# Tuning a minibinder against a pyridoxamine 5'-phosphate oxidase family protein

Target sequence, from a Burkholderiales protein of this family: MDQIFKDFVLQVIDGATDLTLATVRPDGYPQATTVSYAHDGLNLYVGIGKHSQKASNVRANNKVSLTINLPYQDWRDIKGLSMSALAQIVEDDAGIAAAKACLLKRFPQIAEWSDAPMAGEMAFLKITPQVISMLDYSKGFGHTEQVAA

Starting minibinder, 92 residues: SAELEAGKRRFIKLAMQLLKRLLKKIPPKSGKQKEHIEEVIEQADKIIEAVENGEPEEVIDELLDELMEMIEKYFPGHPKMKLFKMLMQMID

Computed backbone of the complex, before any changes:
Amino acid sequence: MDQIFKDFVLQVIDGATDLTLATVRPDGYPQATTVSYAHDGLNLYVGIGKHSQKASNVRANNKVSLTINLPYQDWRDIKGLSMSALAQIVEDDAGIAAAKACLLKRFPQIAEWSDAPMAGEMAFLKITPQVISMLDYSKGFGHTEQVAA
Amino acid sequence: SAELEAGKRRFIKLAMQLLKRLLKKIPPKSGKQKEHIEEVIEQADKIIEAVENGEPEEVIDELLDELMEMIEKYFPGHPKMKLFKMLMQMID
């Protein structure tokens, strides 16, 4: 990926705290939910309920889509991302530690979970972007570009 | 599935228990804030009871909506309540 595109993608990722995640249900309909996320480079990390519909969907079909949008007041300032990505539920100790570290760095208040029974009902997604669509209306109304991650 | 539904209810119950612990750590700044803390704890207890009694999802969802409205009204922007909002996003 060209560094100019990578810089824009990271700017948008850094500028928001929530993303909309679309997973695929067994009946073929997407489930779209809002989740808080952290990241390490382009890899995204999300906490989910271990027995949530999201967790079940990802186990059956790891292909996901997501959007990240910066807040704006003027429609000419619209900036955002749309991604096709692969999601995995992290099961190895090193991967779980990495996900927790990223989430704790961005949301220090989640330390309250680590010693609570609630922690046993949580899982972590690692989301790896495949194709990234960059939305940047400062370059013209509806301006989009795609890049392979 | 029955496993997904049971897991969701267990998640909700544990989230309510955590919320109560977080609220008990907030020193009230006034008698009014103390009342607000107590009202939110009471609502969390109603949700725990509804889960334990096997109440329909619609009843539990209504109680959760009321809880989230109370939290936004009484503790706008409070860091411990942001944590709780993040937990609620994980349910579905």
């Amino acid at each position: 990926m060209d560094q100019i595109f990578k810089d824009f993608v990271l700017q948008v990722i850094d500028g928001a705290t929530d993303l909309t995640l679309a997973t695929v249900r067994p009946d073929g309909y997407p489930q779209a939910t809002t989740v808080s996320y952290a990241h390490d480079g382009l890899n995204l990390y999300v906490g989910i309920g271990k027995h949530s519909q999201k967790a079940s969907n990802v186990r059956a079909n790891n292909k996901v889509s997501l959007t990240i949008n910066l807040p704006y007041q003027d429609w000419r300032d619209i900036k955002g991302l749309s991604m096709s990505a692969l999601a995995q539920i992290v099961e190895d100790d090193a991967g779980i530690a990495a996900a927790k570290a990223c989430l704790l760095k961005r949301f220090p208040q989640i330390a309250e979970w680590s010693d609570a029974p609630m922690a046993g009902e949580m899982a972590f997604l690692k989301i790896t972007p495949q194709v990234i669509s960059m939305l940047d209306y400062s370059k013209g109304f509806g301006h989009t570009e795609q890049v392979a991650a | 599935s029955a496993e997904l539904e049971a897991g969701k209810r267990r998640f909700i119950k544990l989230a309510m228990q955590l919320l109560k612990r977080l609220l008990k750590k907030i020193p009230p700044k006034s008698g009014k804030q103390k009342e607000h803390i107590e009202e939110v704890i009471e609502q969390a207890d109603k949700i725990i009871e509804a889960v334990e009694n096997g109440e329909p999802e619609e009843v539990i969802d209504e109680l959760l909506d009321e809880l989230m409205e109370m939290i936004e009204k009484y503790f706008p922007g409070h860091p411990k309540m942001k944590l709780f909002k993040m937990l609620m996003q994980m349910i579905d």

The target site combined strands around S36 and G49 with a helix-and-loop stretch from F107 to E121, where hydrophobic W113, P117 and M118 lay among acidic residues. The binder met it with helix 1, helix 4 and its terminal residue.

Everything said here about structures and binding comes from computational prediction, not measurement. Each binder mutant was compared with its parent, the best design up to that point.

## Mutant 1: positions 18 and 83

The substitutions were L to F at position 18 in helix 1 and L to V at position 83 in helix 4. Both leucines had touched target W113, and L83 also met target Q109, I110 and E112.

The mutant ranked better and became the parent. F18 spread across target E112, W113, A116, P117 and M118, while V83 kept Q109 and W113. The ring probably covered this patch more fully, though neither substitution was tested alone.

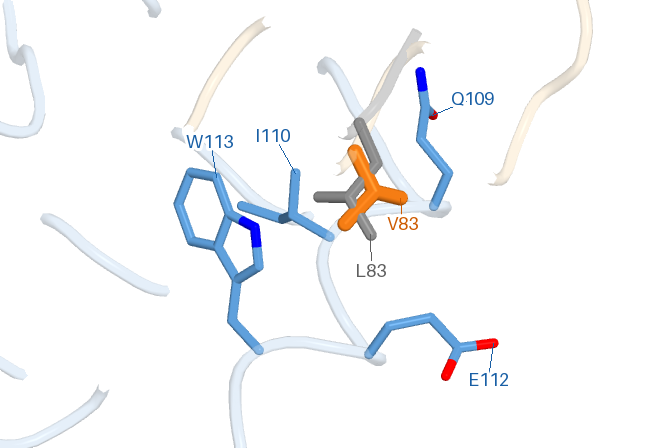
L to V at position 83, with the old side chain gray, the new one orange, and target Q109, I110, E112 and W113 blue. Throughout, dashed lines are the polar contacts of just the one model drawn; the text counts only contacts that most of the models share.

## Mutant 2: positions 4, 90 and 91

This mutant combined L to A at position 4, M to A at position 90 and I to M at position 91. L4 had contacted target S56. In helix 4, M90 lay against target G47, I48, W113 and M122, and I91 grazed target S52.

Predicted affinity was lower. A90 kept a backbone hydrogen bond to target G49 but lost G47 and W113, suggesting that alanine left a hollow. Binder A4 and M91 made only marginal contact.

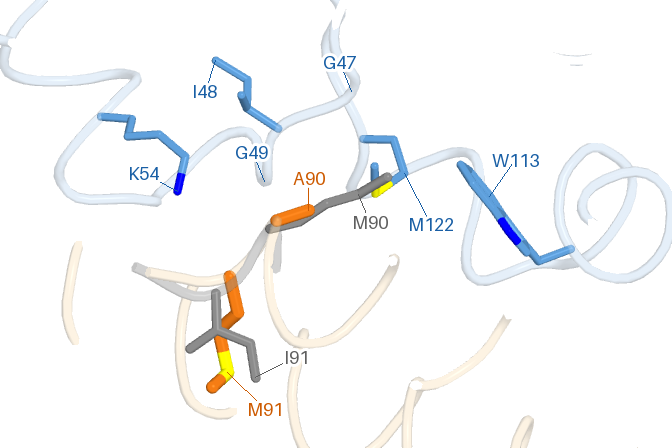
M to A at position 90 and I to M at position 91, with target G47, I48, W113 and M122.

## Mutant 3: positions 10, 11 and 21

Helix 1 received R to L at position 10, F to L at position 11 and R to V at position 21. R10 had formed a salt bridge with target E121, F11 rested against target G49, M118 and E121, and R21 brushed target D115 and P117.

The combination ranked far worse. The salt bridge vanished, L11 met only target M122, and V21 had no stable partner. Losing both the charge pair and the ring probably contributed.

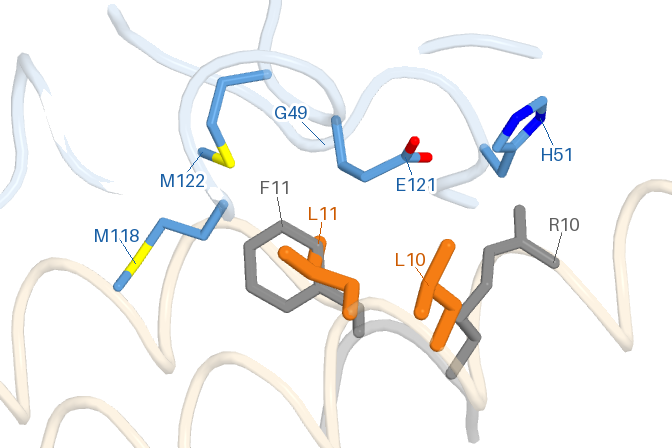
F to L at position 11 and R to L at position 10, with target G49, M118, E121 and M122.

## Mutant 4: positions 11, 18 and 83

Here the changes were F to K at position 11, F to M at position 18 and V to W at position 83. Both phenylalanines had contacted target M118, while F18 and V83 shared target W113.

This was predicted to be very harmful. The binder could not be placed reliably, so no contacts explain the result.

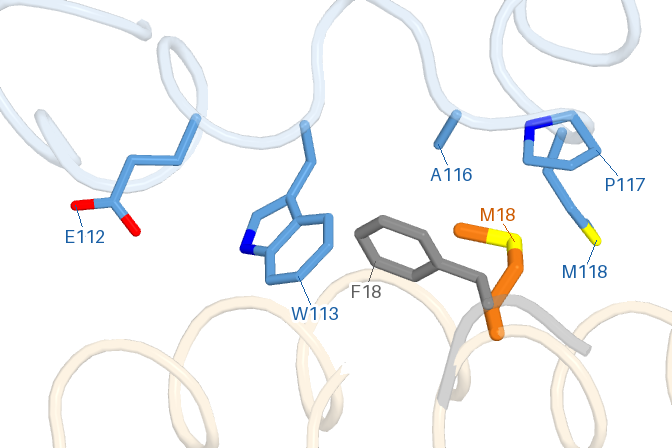
F to M at position 18, with target W113, P117 and M118.

## Mutant 5: positions 10, 11 and 92

R to Y at position 10 and F to R at position 11 came with D to H at position 92. R10 and F11 had shared target E121, while the backbone of terminal D92 hydrogen-bonded to target Q31, Q53 and K54.

Predicted affinity was much lower. All three new residues made only glancing contact, which suggests that two separate anchors had loosened.

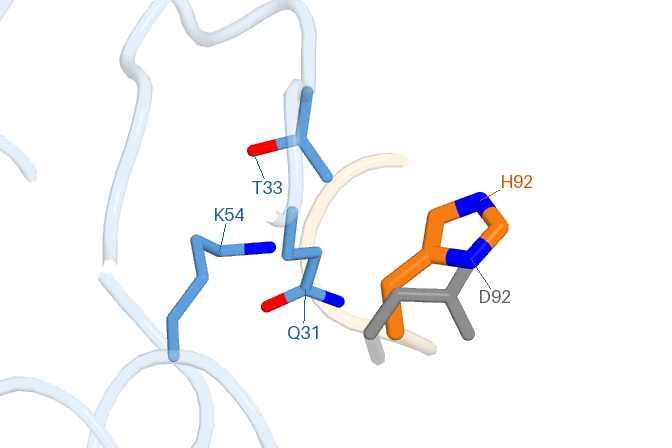
D to H at position 92, with target Q31, T33 and K54.

## Mutant 6: positions 82 and 92

The substitutions were K to R at position 82 and D to N at position 92. K82 had skimmed target Q109, and D92 held the terminal hydrogen bonds.

The pair was predicted to be harmless, ranking about level with the parent, and was not kept. R82 settled against target Q109, and N92 retained the bonds to target Q31 and K54. Those bonds used the binder's backbone, which may explain why the negative charge seemed dispensable.

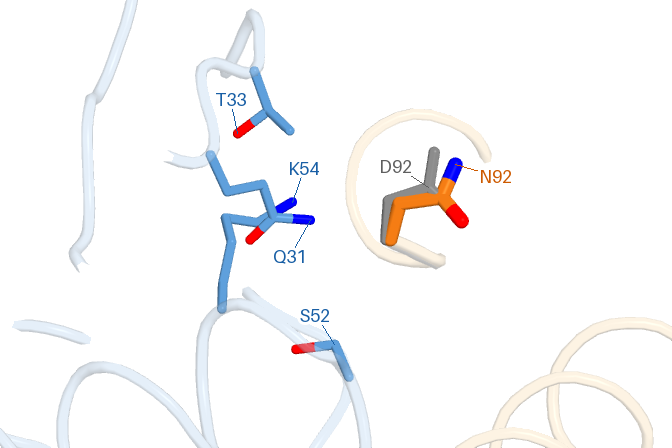
D to N at position 92, with target Q31, T33, S52 and K54.

## Mutant 7: positions 11 and 92

F to N at position 11 replaced the ring beside target G49, M118 and E121, and D to L at position 92 changed the hydrogen-bonded terminus.

The mutant ranked far worse. N11 kept only target M118, L92 lost the terminal bonds, and binder F18 slipped off target P117 and M118. A small polar amide was probably a poor substitute for the ring.

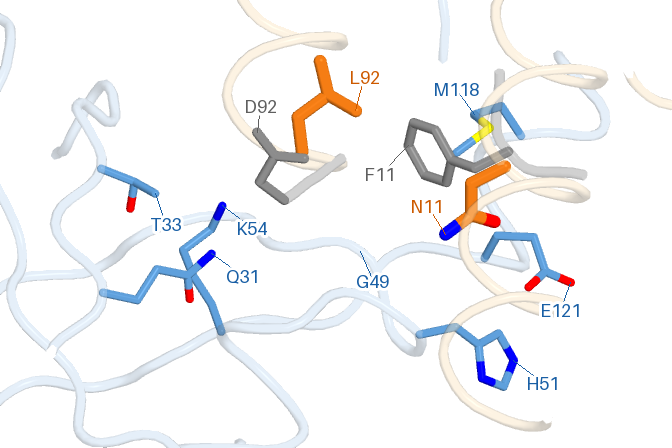
D to L at position 92 and F to N at position 11, with target Q31, G49, K54 and M118.

## Mutant 8: positions 11 and 18

Both rings touching target M118 changed, through F to V at position 11 and F to W at position 18.

Predicted affinity came out far lower. W18 preserved its predecessor's contacts, but V11 reached only target E121, and binder D92 lost its bonds to target Q31 and Q53. The short valine looks the likelier cause.

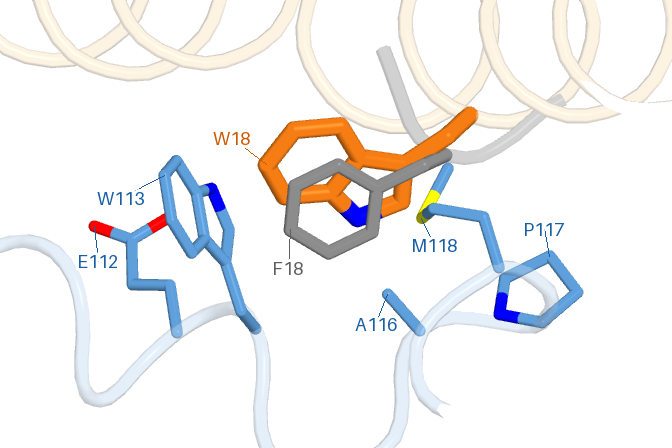
F to W at position 18, with target E112, W113, P117 and M118.

## Mutant 9: positions 18 and 21

This mutant paired F to V at position 18 with R to F at position 21. F18 had spanned the target patch from E112 to M118, with R21 at its edge.

It ranked worse. V18 touched only target W113, and F21 merely grazed target E112, consistent with this patch needing a broad side chain at binder position 18.

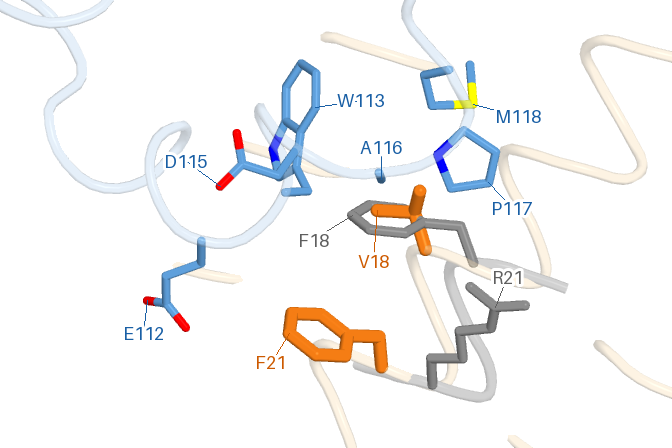
F to V at position 18 and R to F at position 21, with target E112, W113, D115 and P117.

## Mutant 10: positions 87, 88 and 92

The changes were L to A at position 87, M to I at position 88 and D to N at position 92. In helix 4, L87 had leaned on target M118 and M88 had no lasting contact. D92 supplied the terminal bonds.

Together they were predicted to be helpful, and all three entered the new parent. A87 made only faint contact and I88 none that lasted, while N92 kept the bonds and binder V83 gained target I110. Alanine may have let the helix settle differently, but the contacts offer no clear explanation.

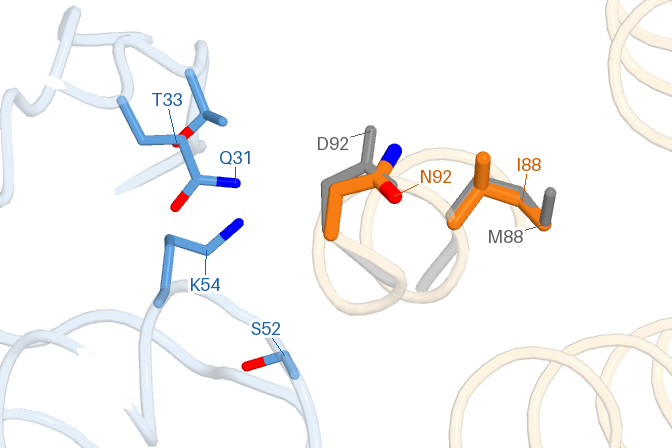
D to N at position 92 and M to I at position 88, with target Q31, S52 and K54.

## Mutant 11: positions 22, 86 and 87

L to P at position 22 joined M to S at position 86 and A to I at position 87. L22 had touched target E112, M86 nestled among target S36, F107, I110 and W113, and A87 skimmed target W113 and M118.

Predicted affinity was lower. P22 met target W113 and I87 target M118, but S86 traded methionine's packing for a hydrogen bond to target S36. That was probably a poor exchange, and proline may also have strained helix 1.

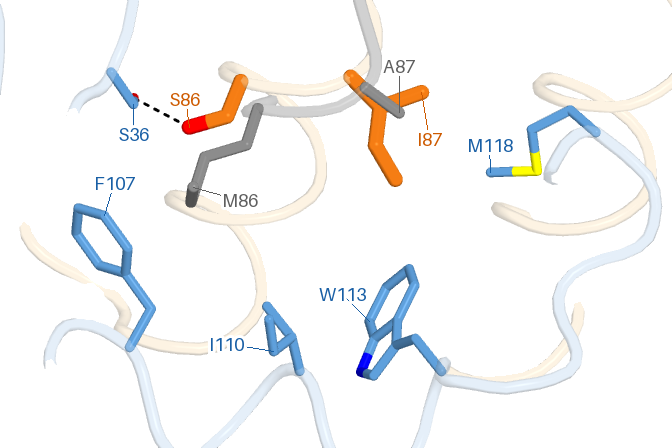
M to S at position 86 and A to I at position 87, with target S36, F107, I110 and M118.

## Mutant 12: positions 10, 18 and 25

Helix 1 took R to P at position 10, F to Y at position 18 and K to S at position 25. R10 and K25 had formed salt bridges with target E121 and E112, respectively, and F18 covered the patch around target W113.

The result ranked worse. Y18 kept the ring's contacts and added hydrogen bonds to target E112 and W113. However, both salt bridges disappeared, as did one from binder K80 to target E112. These losses, or proline in a helix, may have outweighed any gain.

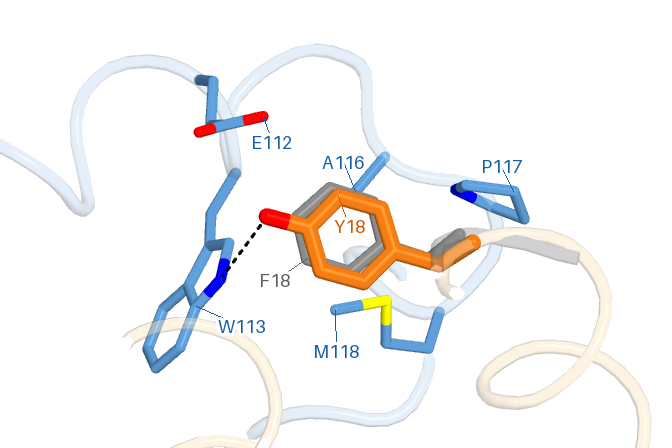
F to Y at position 18, with target E112, W113 and M118.

## Mutant 13: positions 17 and 21

Q to L at position 17 and R to W at position 21 replaced two residues lying against target P117. R21 had also hydrogen-bonded to the backbone of target D115.

The pair was predicted to be harmful. L17 scarcely reached target P117, and W21 shifted to target E112, giving up the bond. Long, flexible polar side chains may suit this loop better.

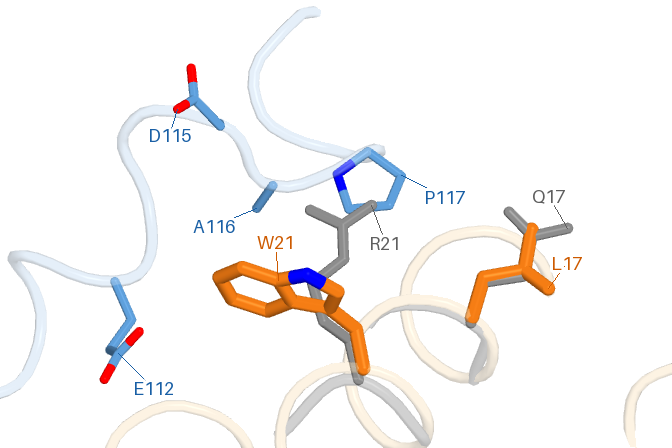
R to W at position 21 and Q to L at position 17, with target E112, D115 and P117.

## Mutant 14: positions 15, 21 and 92

This mutant carried A to L at position 15, R to H at position 21 and N to I at position 92. A15 had brushed target M118, R21 engaged target D115 and P117, and N92 made the terminal bonds.

It ranked far worse, even though L15 pressed against target M118 and I92 preserved the backbone bonds. H21 lost hold of the loop, and binder K82 and V83 parted from target F107 and I110, suggesting that both helices were disturbed.

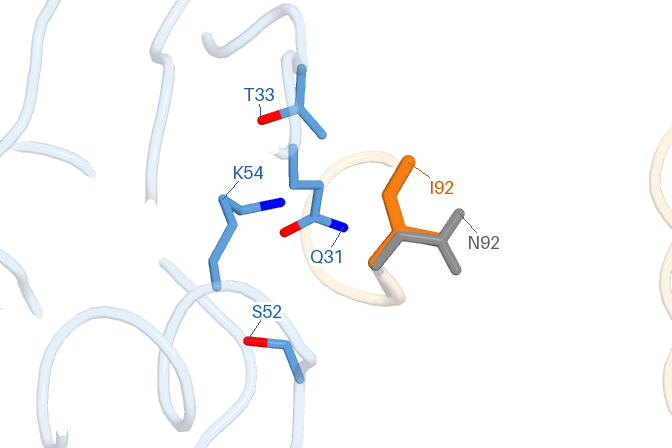
N to I at position 92, with target Q31, T33 and K54.

## Mutant 15: positions 11 and 91

The substitutions were F to W at position 11 and I to L at position 91. F11 had contacted target G49, M118 and E121, while I91 grazed target S52.

Predicted affinity was lower. W11 kept those partners and added target M122, and L91 stayed peripheral, so the contacts do not explain the drop.

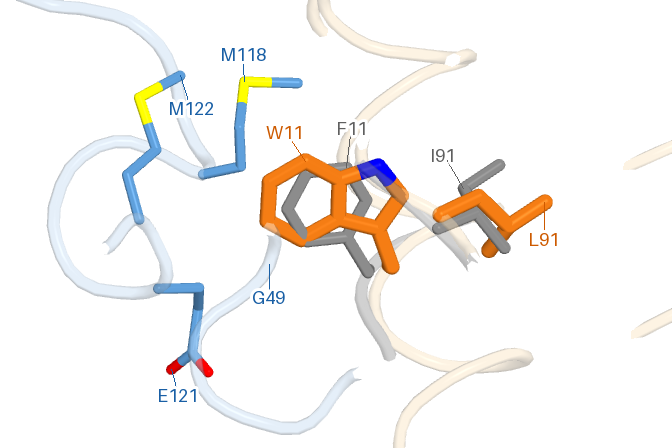
F to W at position 11 and I to L at position 91, with target G49, M118, E121 and M122.

## What this target wants from a binder

Mutant 10 ranked best overall, differing from the start by F18, V83, A87, I88 and N92.

Its sequence: SAELEAGKRRFIKLAMQFLKRLLKKIPPKSGKQKEHIEEVIEQADKIIEAVENGEPEEVIDELLDELMEMIEKYFPGHPKMKVFKMAIQMIN

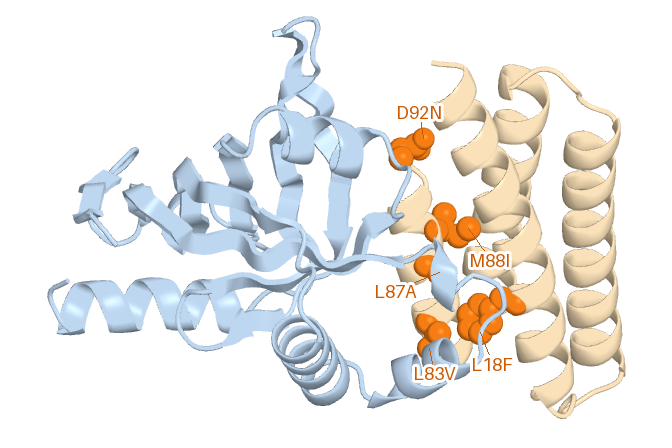
The final complex, with the target pale blue, the binder pale orange and side chains that differ from the start as orange spheres.

On binder helix 1, the predictions favor phenylalanine at positions 11 and 18, both against target M118. Around them, they favor positive charges at positions 10 and 25 for target E121 and E112, and glutamine at 17 and arginine at 21 for the target's P117 loop.

On helix 4, they favor methionines at 86 and 90 to reach hydrophobic surfaces, with compact residues at 83 and 87. Binder K80, K82 and Q89 supplied salt bridges or hydrogen bonds in the final model. At position 92, asparagine or aspartate suited the backbone bonds to target Q31, Q53 and K54.

The predictions argue against replacing binder F11, since every mutant that did so ranked lower. They also disfavor small residues at 18, 86 or 90, lost salt bridges, prolines in helix 1 and a hydrophobic terminal residue. Because substitutions always came in groups, each single-position preference remains an inference.